The target is a phage tail assembly protein from Enterobacteriaceae.

Target sequence: MEKTNENTITLNTPIKRGEQVITEITLLKPTAGTLRGVGLAAVANSDVDALIKVLPRMTIPALTPQECAAMELPDIVELAGKVIGFLSPNSAA

Starting minibinder: SNYSDEELLERLRELAEKVKNGDYTKEEFDEMVDITVEIIRTGSKRDAERALRIYKDAVRELVKRLQ

Here is the predicted structure of the unmutated complex.
């Protein structure tokens, strides 16, 4: 699968903000401080409570906690996966 | 379910094993996520539960290595 921007996902269920419809989310590379105090095991489990703490600070457009809580499972898993991907080495070889 | 779901699950198991062992590239990690999401979107409820379990097990092991 090839994308122009590896840090951008297309939402399975677009998010509506009045007349605005958000179909793509770009994730920003977090610093260690961005993730401090977040339960990484909970992020690994795609736990909405953990994602509500982290995604608003590392998404463009910045997601609200309510929007995170309303996302469907495929979008939650994809976003959680991208967060974990930033934490792991680019190559384990 | 159908042939494509079983093929995806087999690929997912391969990738998850690589991730659990720390022997993966960014492309392989991203593929693991993409396959998991695809099965959740298009597969049966049972296959989605299987995919999610495989994915979560692999990512939990990865996170243990990060702390």
């Amino acid at each position: 699968m090839e994308k122009t921007n590896e840090n951008t996902i297309t939402l399975n269920t677009p998010i509506k903000r009045g007349e605005q419809v958000i179909t793509e989310i770009t994730l920003l590379k977090p610093t260690a401080g961005t993730l401090r105090g977040v339960g990484l095991a909970a992020v690994a489990n795609s736990d909405v409570d953990a994602l509500i703490k982290v995604l608003p600070r590392m998404t463009i457009p910045a997601l609200t906690p309510q929007e995170c809580a309303a996302m469907e499972l495929p979008d939650i898993v994809e976003l959680a996966g991208k967060v974990i991907g930033f934490l792991s080495p680019n190559s384990a070889a | 379910s159908n042939y494509s779901d079983e093929e995806l699950l087999e690929r997912l198991r391969e990738l998850a094993e690589k991730v659990k062992n720390g022997d993966y590239t960014k492309e392989e990690f991203d593929e693991m996520v993409d396959i998991t999401v695809e099965i959740i979107r298009t597969g049966s409820k049972r296959d989605a539960e299987r995919a999610l379990r495989i994915y979560k097990d692999a990512v939990r092991e990865l996170v243990k290595r990060l702390q």

Every structure and binding outcome we discuss is computed, not measured.

## Trial 1: Position 29

We begin by changing the binder's phenylalanine 29 to aspartate. The ring, on helix 2, rests against target Ile84 and Gly85.

With aspartate in place, predicted binding is far weaker than for the starting design, which remains the running best. No reliable pose emerges. Probably a small, charged side chain cannot cover this nonpolar patch.

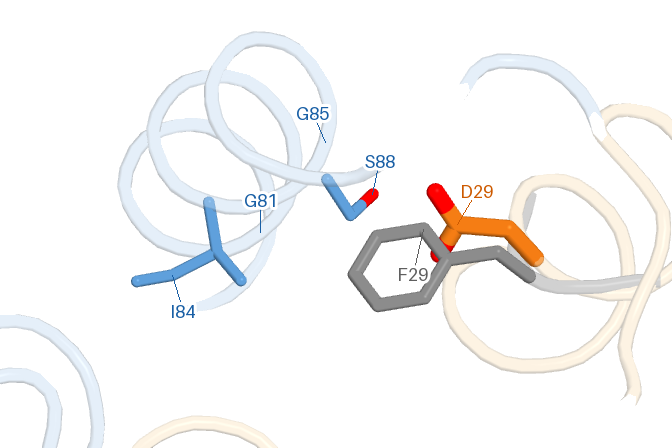
Phenylalanine 29 (gray) to aspartate (orange), overlaid on the earlier pose, with target Gly81, Ile84, Gly85 and Ser88 in blue. Dashes in these pictures mark polar contacts in a single prediction; the text counts only contacts that most of the models share.

## Trial 2: Positions 40 and 60

Next come isoleucine 40 to leucine and arginine 60 to threonine. The isoleucine, on helix 2, touches target Leu73, Pro74 and Val77; the arginine, on helix 3, hydrogen-bonds to target Asn45.

What happens to predicted binding is that it goes up, and we carry both forward. Leucine keeps the same partners, while threonine only grazes target Ala44 and Asn45. Leucine may fit the hydrophobic patch better, but we cannot separate the two effects.

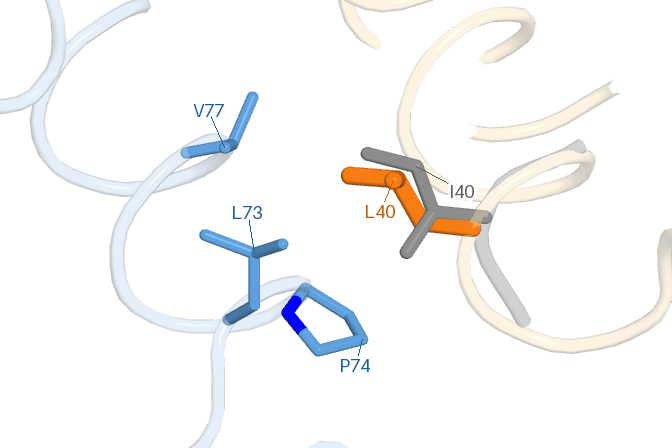
Isoleucine 40 to leucine, beside target Leu73, Pro74 and Val77.

## Trial 3: Position 33

Now take valine 33 to isoleucine. This helix 2 valine lies against target Gly81.

With isoleucine in place, modelled binding stays level, so valine remains. The larger side chain also reaches target Glu78 and Lys82, but touching these flexible, charged residues apparently adds little.

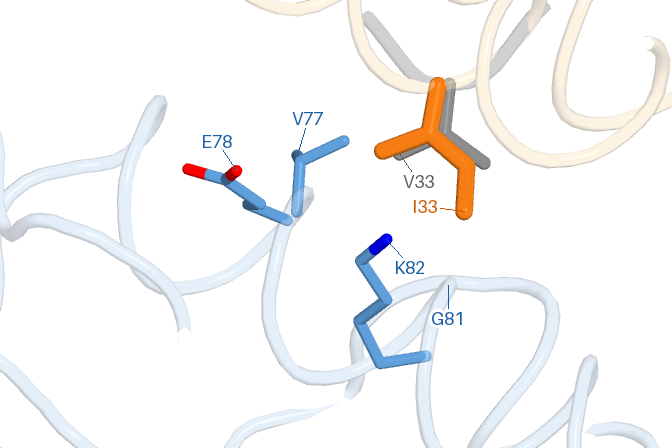
Valine 33 to isoleucine, with target Val77, Glu78, Gly81 and Lys82.

## Trial 4: Position 41

Further along helix 2, we change arginine 41 to lysine. The arginine contacts target Asn12 and Pro74.

With lysine, computed binding comes out about equal to the running best, and we keep arginine. Lysine meets the same residues, suggesting that either long, positive side chain can serve.

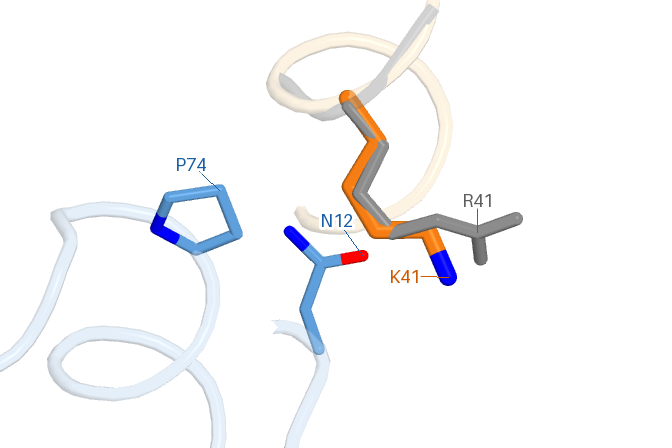
Arginine 41 to lysine, near target Asn12 and Pro74.

## Trial 5: Positions 30 and 34

Here we pair aspartate 30 to glutamate with aspartate 34 to isoleucine, both on helix 2. Asp30 forms a salt bridge with target Lys82, while Asp34 sits near the like charge of target Glu78.

With this pair in place, predicted binding is far weaker than for the running best, and both are dropped. Glutamate only brushes Lys82, and isoleucine finds no stable partner. The lost salt bridge is a plausible cause, since charge pairing depends on geometry, though isoleucine may contribute.

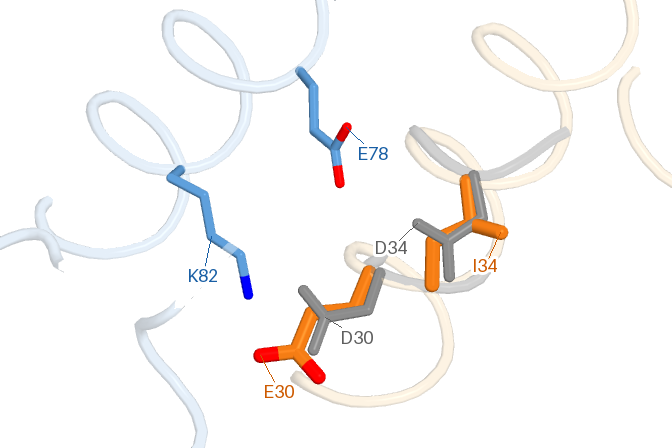
Aspartate 30 to glutamate and aspartate 34 to isoleucine, with target Glu78 and Lys82.

## Trial 6: Position 59

On helix 3, consider valine 59 to leucine. The valine touches target Ala44 and Ile84.

What happens to modelled binding is that it goes up, so leucine joins the running best. Its partners are unchanged, but other contacts shift: binder Leu52 reaches target Val77, binder Phe29 trades target Ile84 for Gly81, and binder Val33 trades target Gly81 for Glu78. The extra carbon may fill space and help the helices settle.

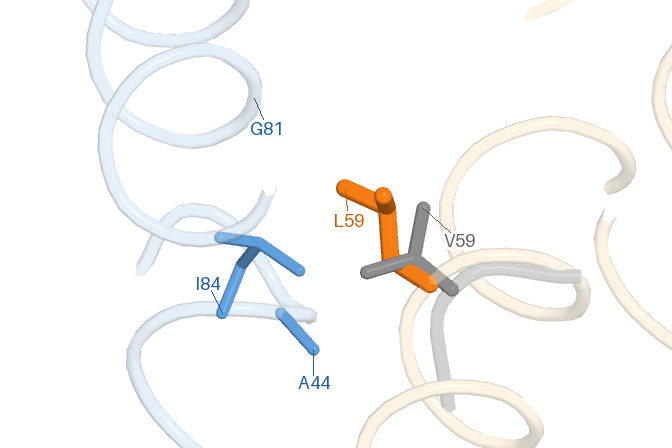
Valine 59 to leucine, among target Ala44, Gly81 and Ile84.

## Trial 7: Position 29

We next change phenylalanine 29 to tryptophan. The phenylalanine now covers target Gly81 and Gly85.

With tryptophan in place, predicted binding stays level, and phenylalanine is retained. Tryptophan covers both glycines, touches target Ile84 and hydrogen-bonds to the Gly81 backbone. Glycines leave a flat opening on a helix, which either ring seems able to fill.

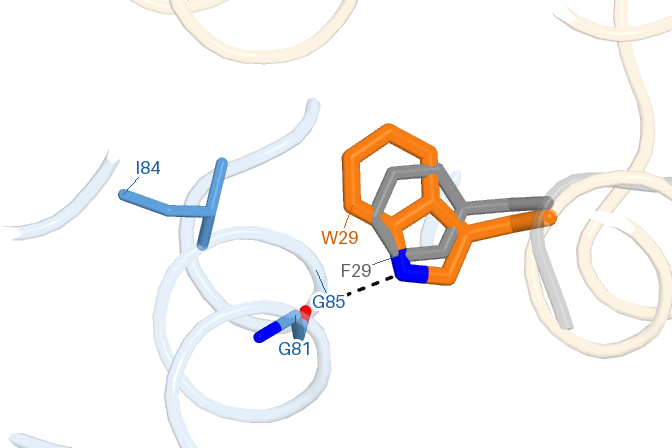
Phenylalanine 29 to tryptophan, against target Gly81, Ile84 and Gly85.

## Trial 8: Position 67

At the binder's tip, we change glutamine 67 to leucine. The glutamine just skims the target's Leu40.

With leucine, computed binding comes out weaker than for the running best, so glutamine stays. The new side chain makes no lasting target contact. Perhaps this exposed end prefers a polar residue.

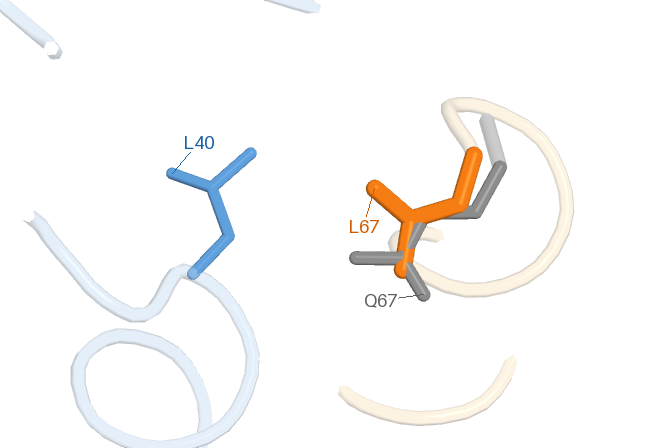
Glutamine 67 to leucine, near target Leu40.

## Trial 9: Positions 33 and 66

Now valine 33 to isoleucine comes with leucine 66 to methionine. The valine touches target Glu78, and the leucine, on helix 3, touches target Leu87.

With both in place, expected binding is about the same as for the running best, and neither is kept. Isoleucine adds target Gly81 and Lys82, and methionine adds target Ser88. Notice that extra contacts need not improve a prediction; these may be too superficial.

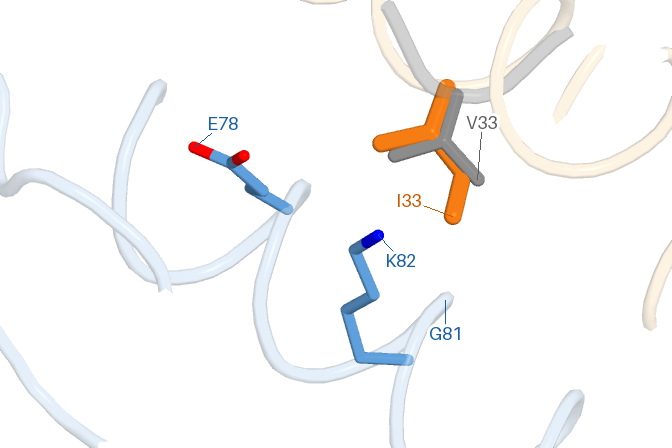
Valine 33 to isoleucine, beside target Glu78, Gly81 and Lys82.

## Trial 10: Position 55

Take tyrosine 55 to valine, on helix 3. The tyrosine leans on target Val77 and hydrogen-bonds to the target backbone at Val77 and Gly81.

What happens to predicted binding is that it goes down sharply, and tyrosine stays. The variant cannot be placed with confidence. Valine has neither the reach nor the hydroxyl, so it probably loses packing and hydrogen bonding together.

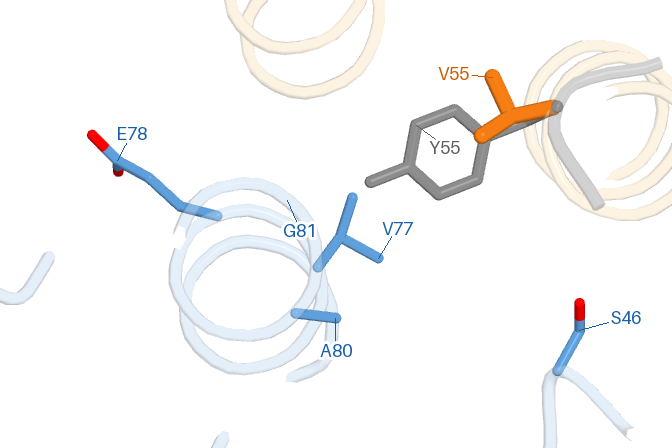
Tyrosine 55 to valine, with target Ser46, Val77, Glu78, Ala80 and Gly81.

## Trial 11: Position 41

We revisit arginine 41 to lysine. The arginine now hydrogen-bonds to target Asn12, besides touching it and Pro74.

With lysine in place, modelled binding stays level, and arginine remains. Lysine keeps both contacts without the hydrogen bond, which suggests that bond is worth little.

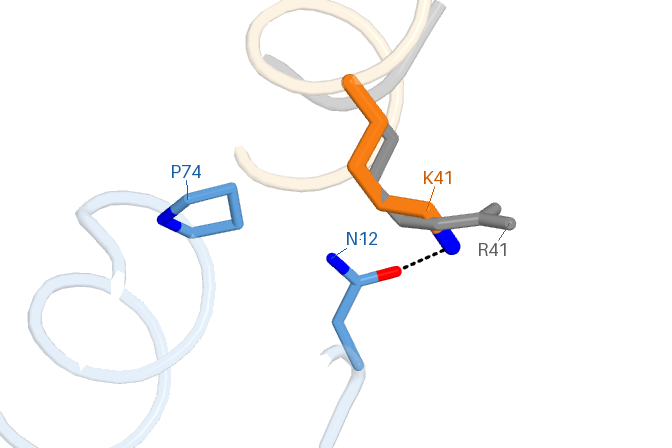
Arginine 41 to lysine, beside target Asn12 and Pro74.

## Trial 12: Position 25

In the loop before helix 2, we change threonine 25 to isoleucine. The threonine lightly touches target Asn90 and Ala92.

With isoleucine, predicted binding comes out about equal to the running best, so threonine stays. Isoleucine settles against Ala92, while binder Leu62 loses target Ile84. The two effects may cancel.

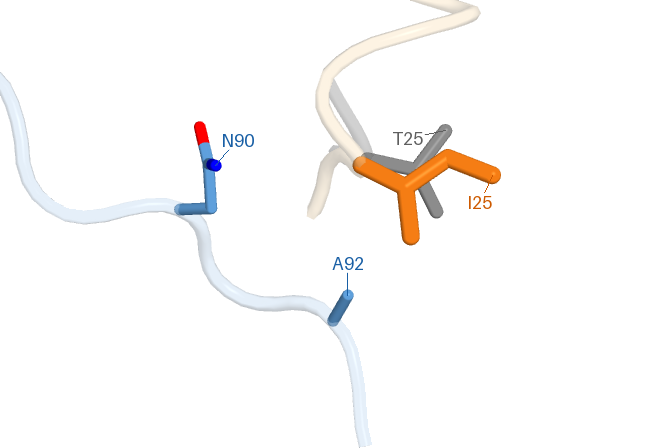
Threonine 25 to isoleucine, near target Asn90 and Ala92.

## Trial 13: Position 24

Next door, consider tyrosine 24 to leucine. The tyrosine hydrogen-bonds to target Ser88 and the backbone of target Pro89.

With leucine in place, computed binding is about the same as for the running best, and we keep tyrosine. Leucine loses both bonds and scarcely reaches target Asn90. Those bonds seem dispensable, perhaps because water can replace them.

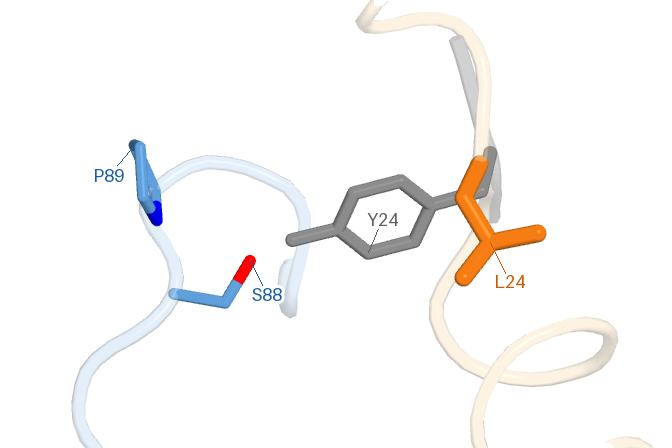
Tyrosine 24 to leucine, with target Ser88 and Pro89.

## Trial 14: Positions 40 and 67

We combine leucine 40 to isoleucine with glutamine 67 to tyrosine. The binder's Leu40 sits on target Leu73, Pro74 and Val77, while its Gln67 grazes the target's own Leu40.

What happens to predicted binding is that it goes down, and both are discarded. Isoleucine keeps the same partners and tyrosine rests on target Leu40, so the contacts do not explain the loss.

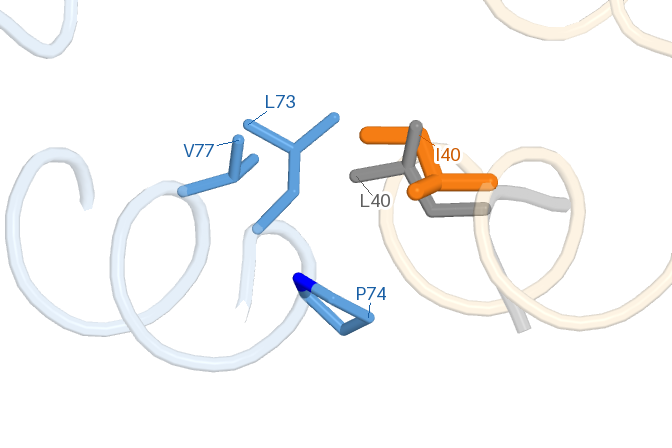
Leucine 40 to isoleucine, against target Leu73, Pro74 and Val77.

## Trial 15: Positions 40 and 67

From those same starting contacts, we try leucine 40 to tyrosine and glutamine 67 to methionine.

With these in place, modelled binding falls, and neither goes forward. Tyrosine keeps target Leu73 and Pro74 but loses Val77, and methionine finds no steady partner. The ring may fit poorly, but every variant replacing Gln67 has fared worse, so either substitution could be responsible.

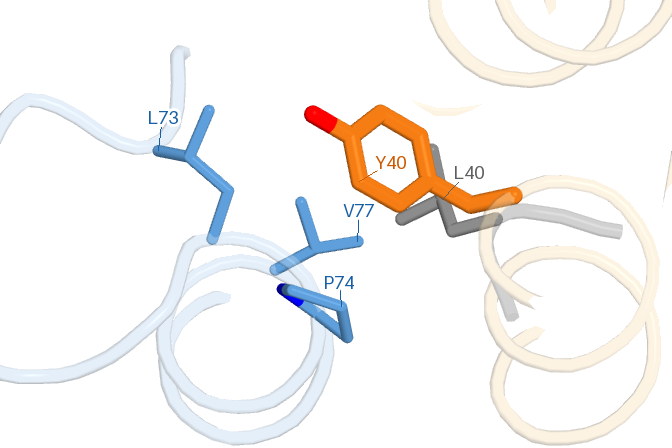
Leucine 40 to tyrosine, with target Leu73, Pro74 and Val77.

## Trial 16: Positions 34 and 60

Now come aspartate 34 to alanine and threonine 60 to arginine. The aspartate lies near target Glu78, and the threonine brushes target Ala44 and Asn45.

With this pair, predicted binding comes out about equal to the running best, which stands. Alanine removes the like charge and makes no stable contact, while arginine regains its hydrogen bond to Asn45. Unless their effects cancel, neither feature seems to matter much.

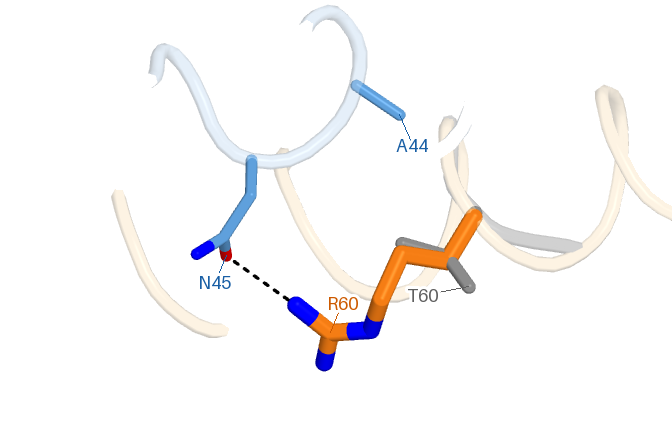
Threonine 60 to arginine, near target Ala44 and Asn45.

## Trial 17: Position 24

We change tyrosine 24 to phenylalanine, removing the hydroxyl from a residue that hydrogen-bonds to target Ser88 and Pro89.

With phenylalanine in place, predicted binding is stronger than for the running best, and we keep it. Phe24 lies against target Asn90 and hydrogen-bonds to it through its own backbone. Binder Lys26 gains a backbone-to-backbone bond with Asn90 and touches target Ala93, and binder Phe29 reaches target Ser91. Since leucine brought no gain, a ring without the hydroxyl may be what lets the target's tail settle along this loop.

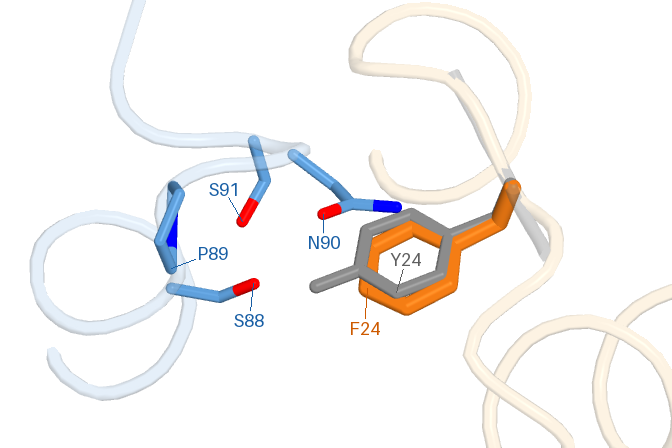
Tyrosine 24 to phenylalanine, beside target Ser88, Pro89, Asn90 and Ser91.

## Trial 18: Positions 41 and 66

Here arginine 41 to lysine accompanies leucine 66 to methionine. The arginine hydrogen-bonds to target Asn12 and touches target Pro74; the leucine meets target Leu87.

What happens to computed binding is that it goes down, so both are dropped. Lysine loses the hydrogen bond, methionine adds target Ser88, and binder Lys26 loses its hold on target Asn90, Ser91 and Ala93. Both substitutions appeared in neutral trials earlier, so the cost may come from disturbing the newly arranged tail.

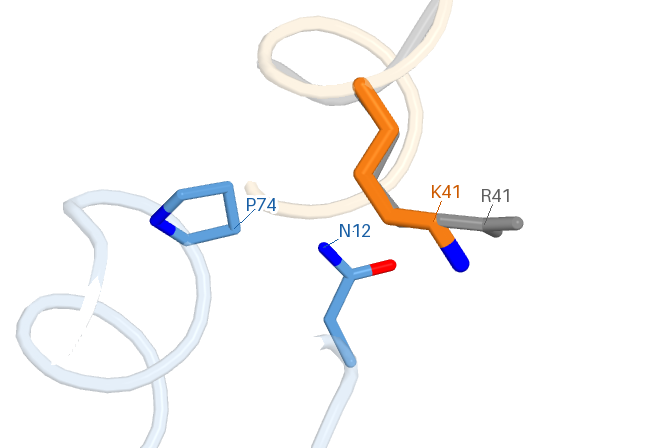
Arginine 41 to lysine, with target Asn12 and Pro74.

## What the predictions favor

The overall best is the design from trial 17, predicted to bind far better than the start. It carries tyrosine 24 to phenylalanine, isoleucine 40 to leucine, valine 59 to leucine and arginine 60 to threonine.

Final sequence: SNYSDEELLERLRELAEKVKNGDFTKEEFDEMVDITVEILRTGSKRDAERALRIYKDALTELVKRLQ

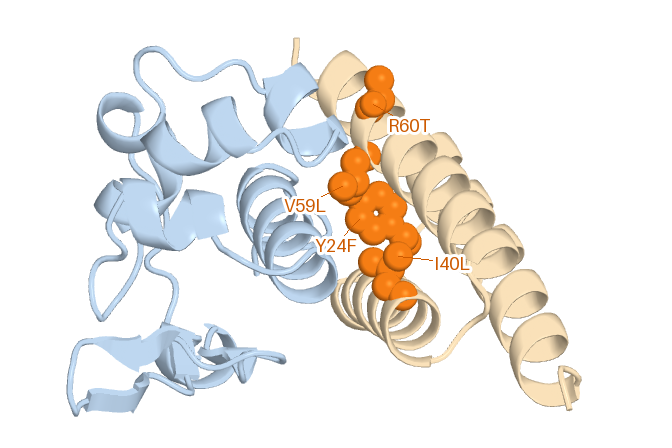
The final complex, with the target pale blue, the binder pale orange and the substituted side chains as orange spheres.

So what does this target want? The predictions favor hydrophobic cover along its helix from Leu73 to Leu87. On the binder, that means an aromatic ring at 29 over the target's glycines, tyrosine at 55 reaching the target backbone, and leucine at 59. Leucine probably suits 40 too, though it is never tested alone. Around this core, they favor phenylalanine at 24 beside the target's tail and, less certainly, aspartate at 30 opposite target Lys82.

Binder positions 25, 33, 41 and 60 appear more tolerant, though tolerance can change with context. The predictions argue against small replacements for the rings at 29 and 55, hydrophobic residues at 67, and combinations that break the salt bridge or loosen the loop's hold on the target's tail.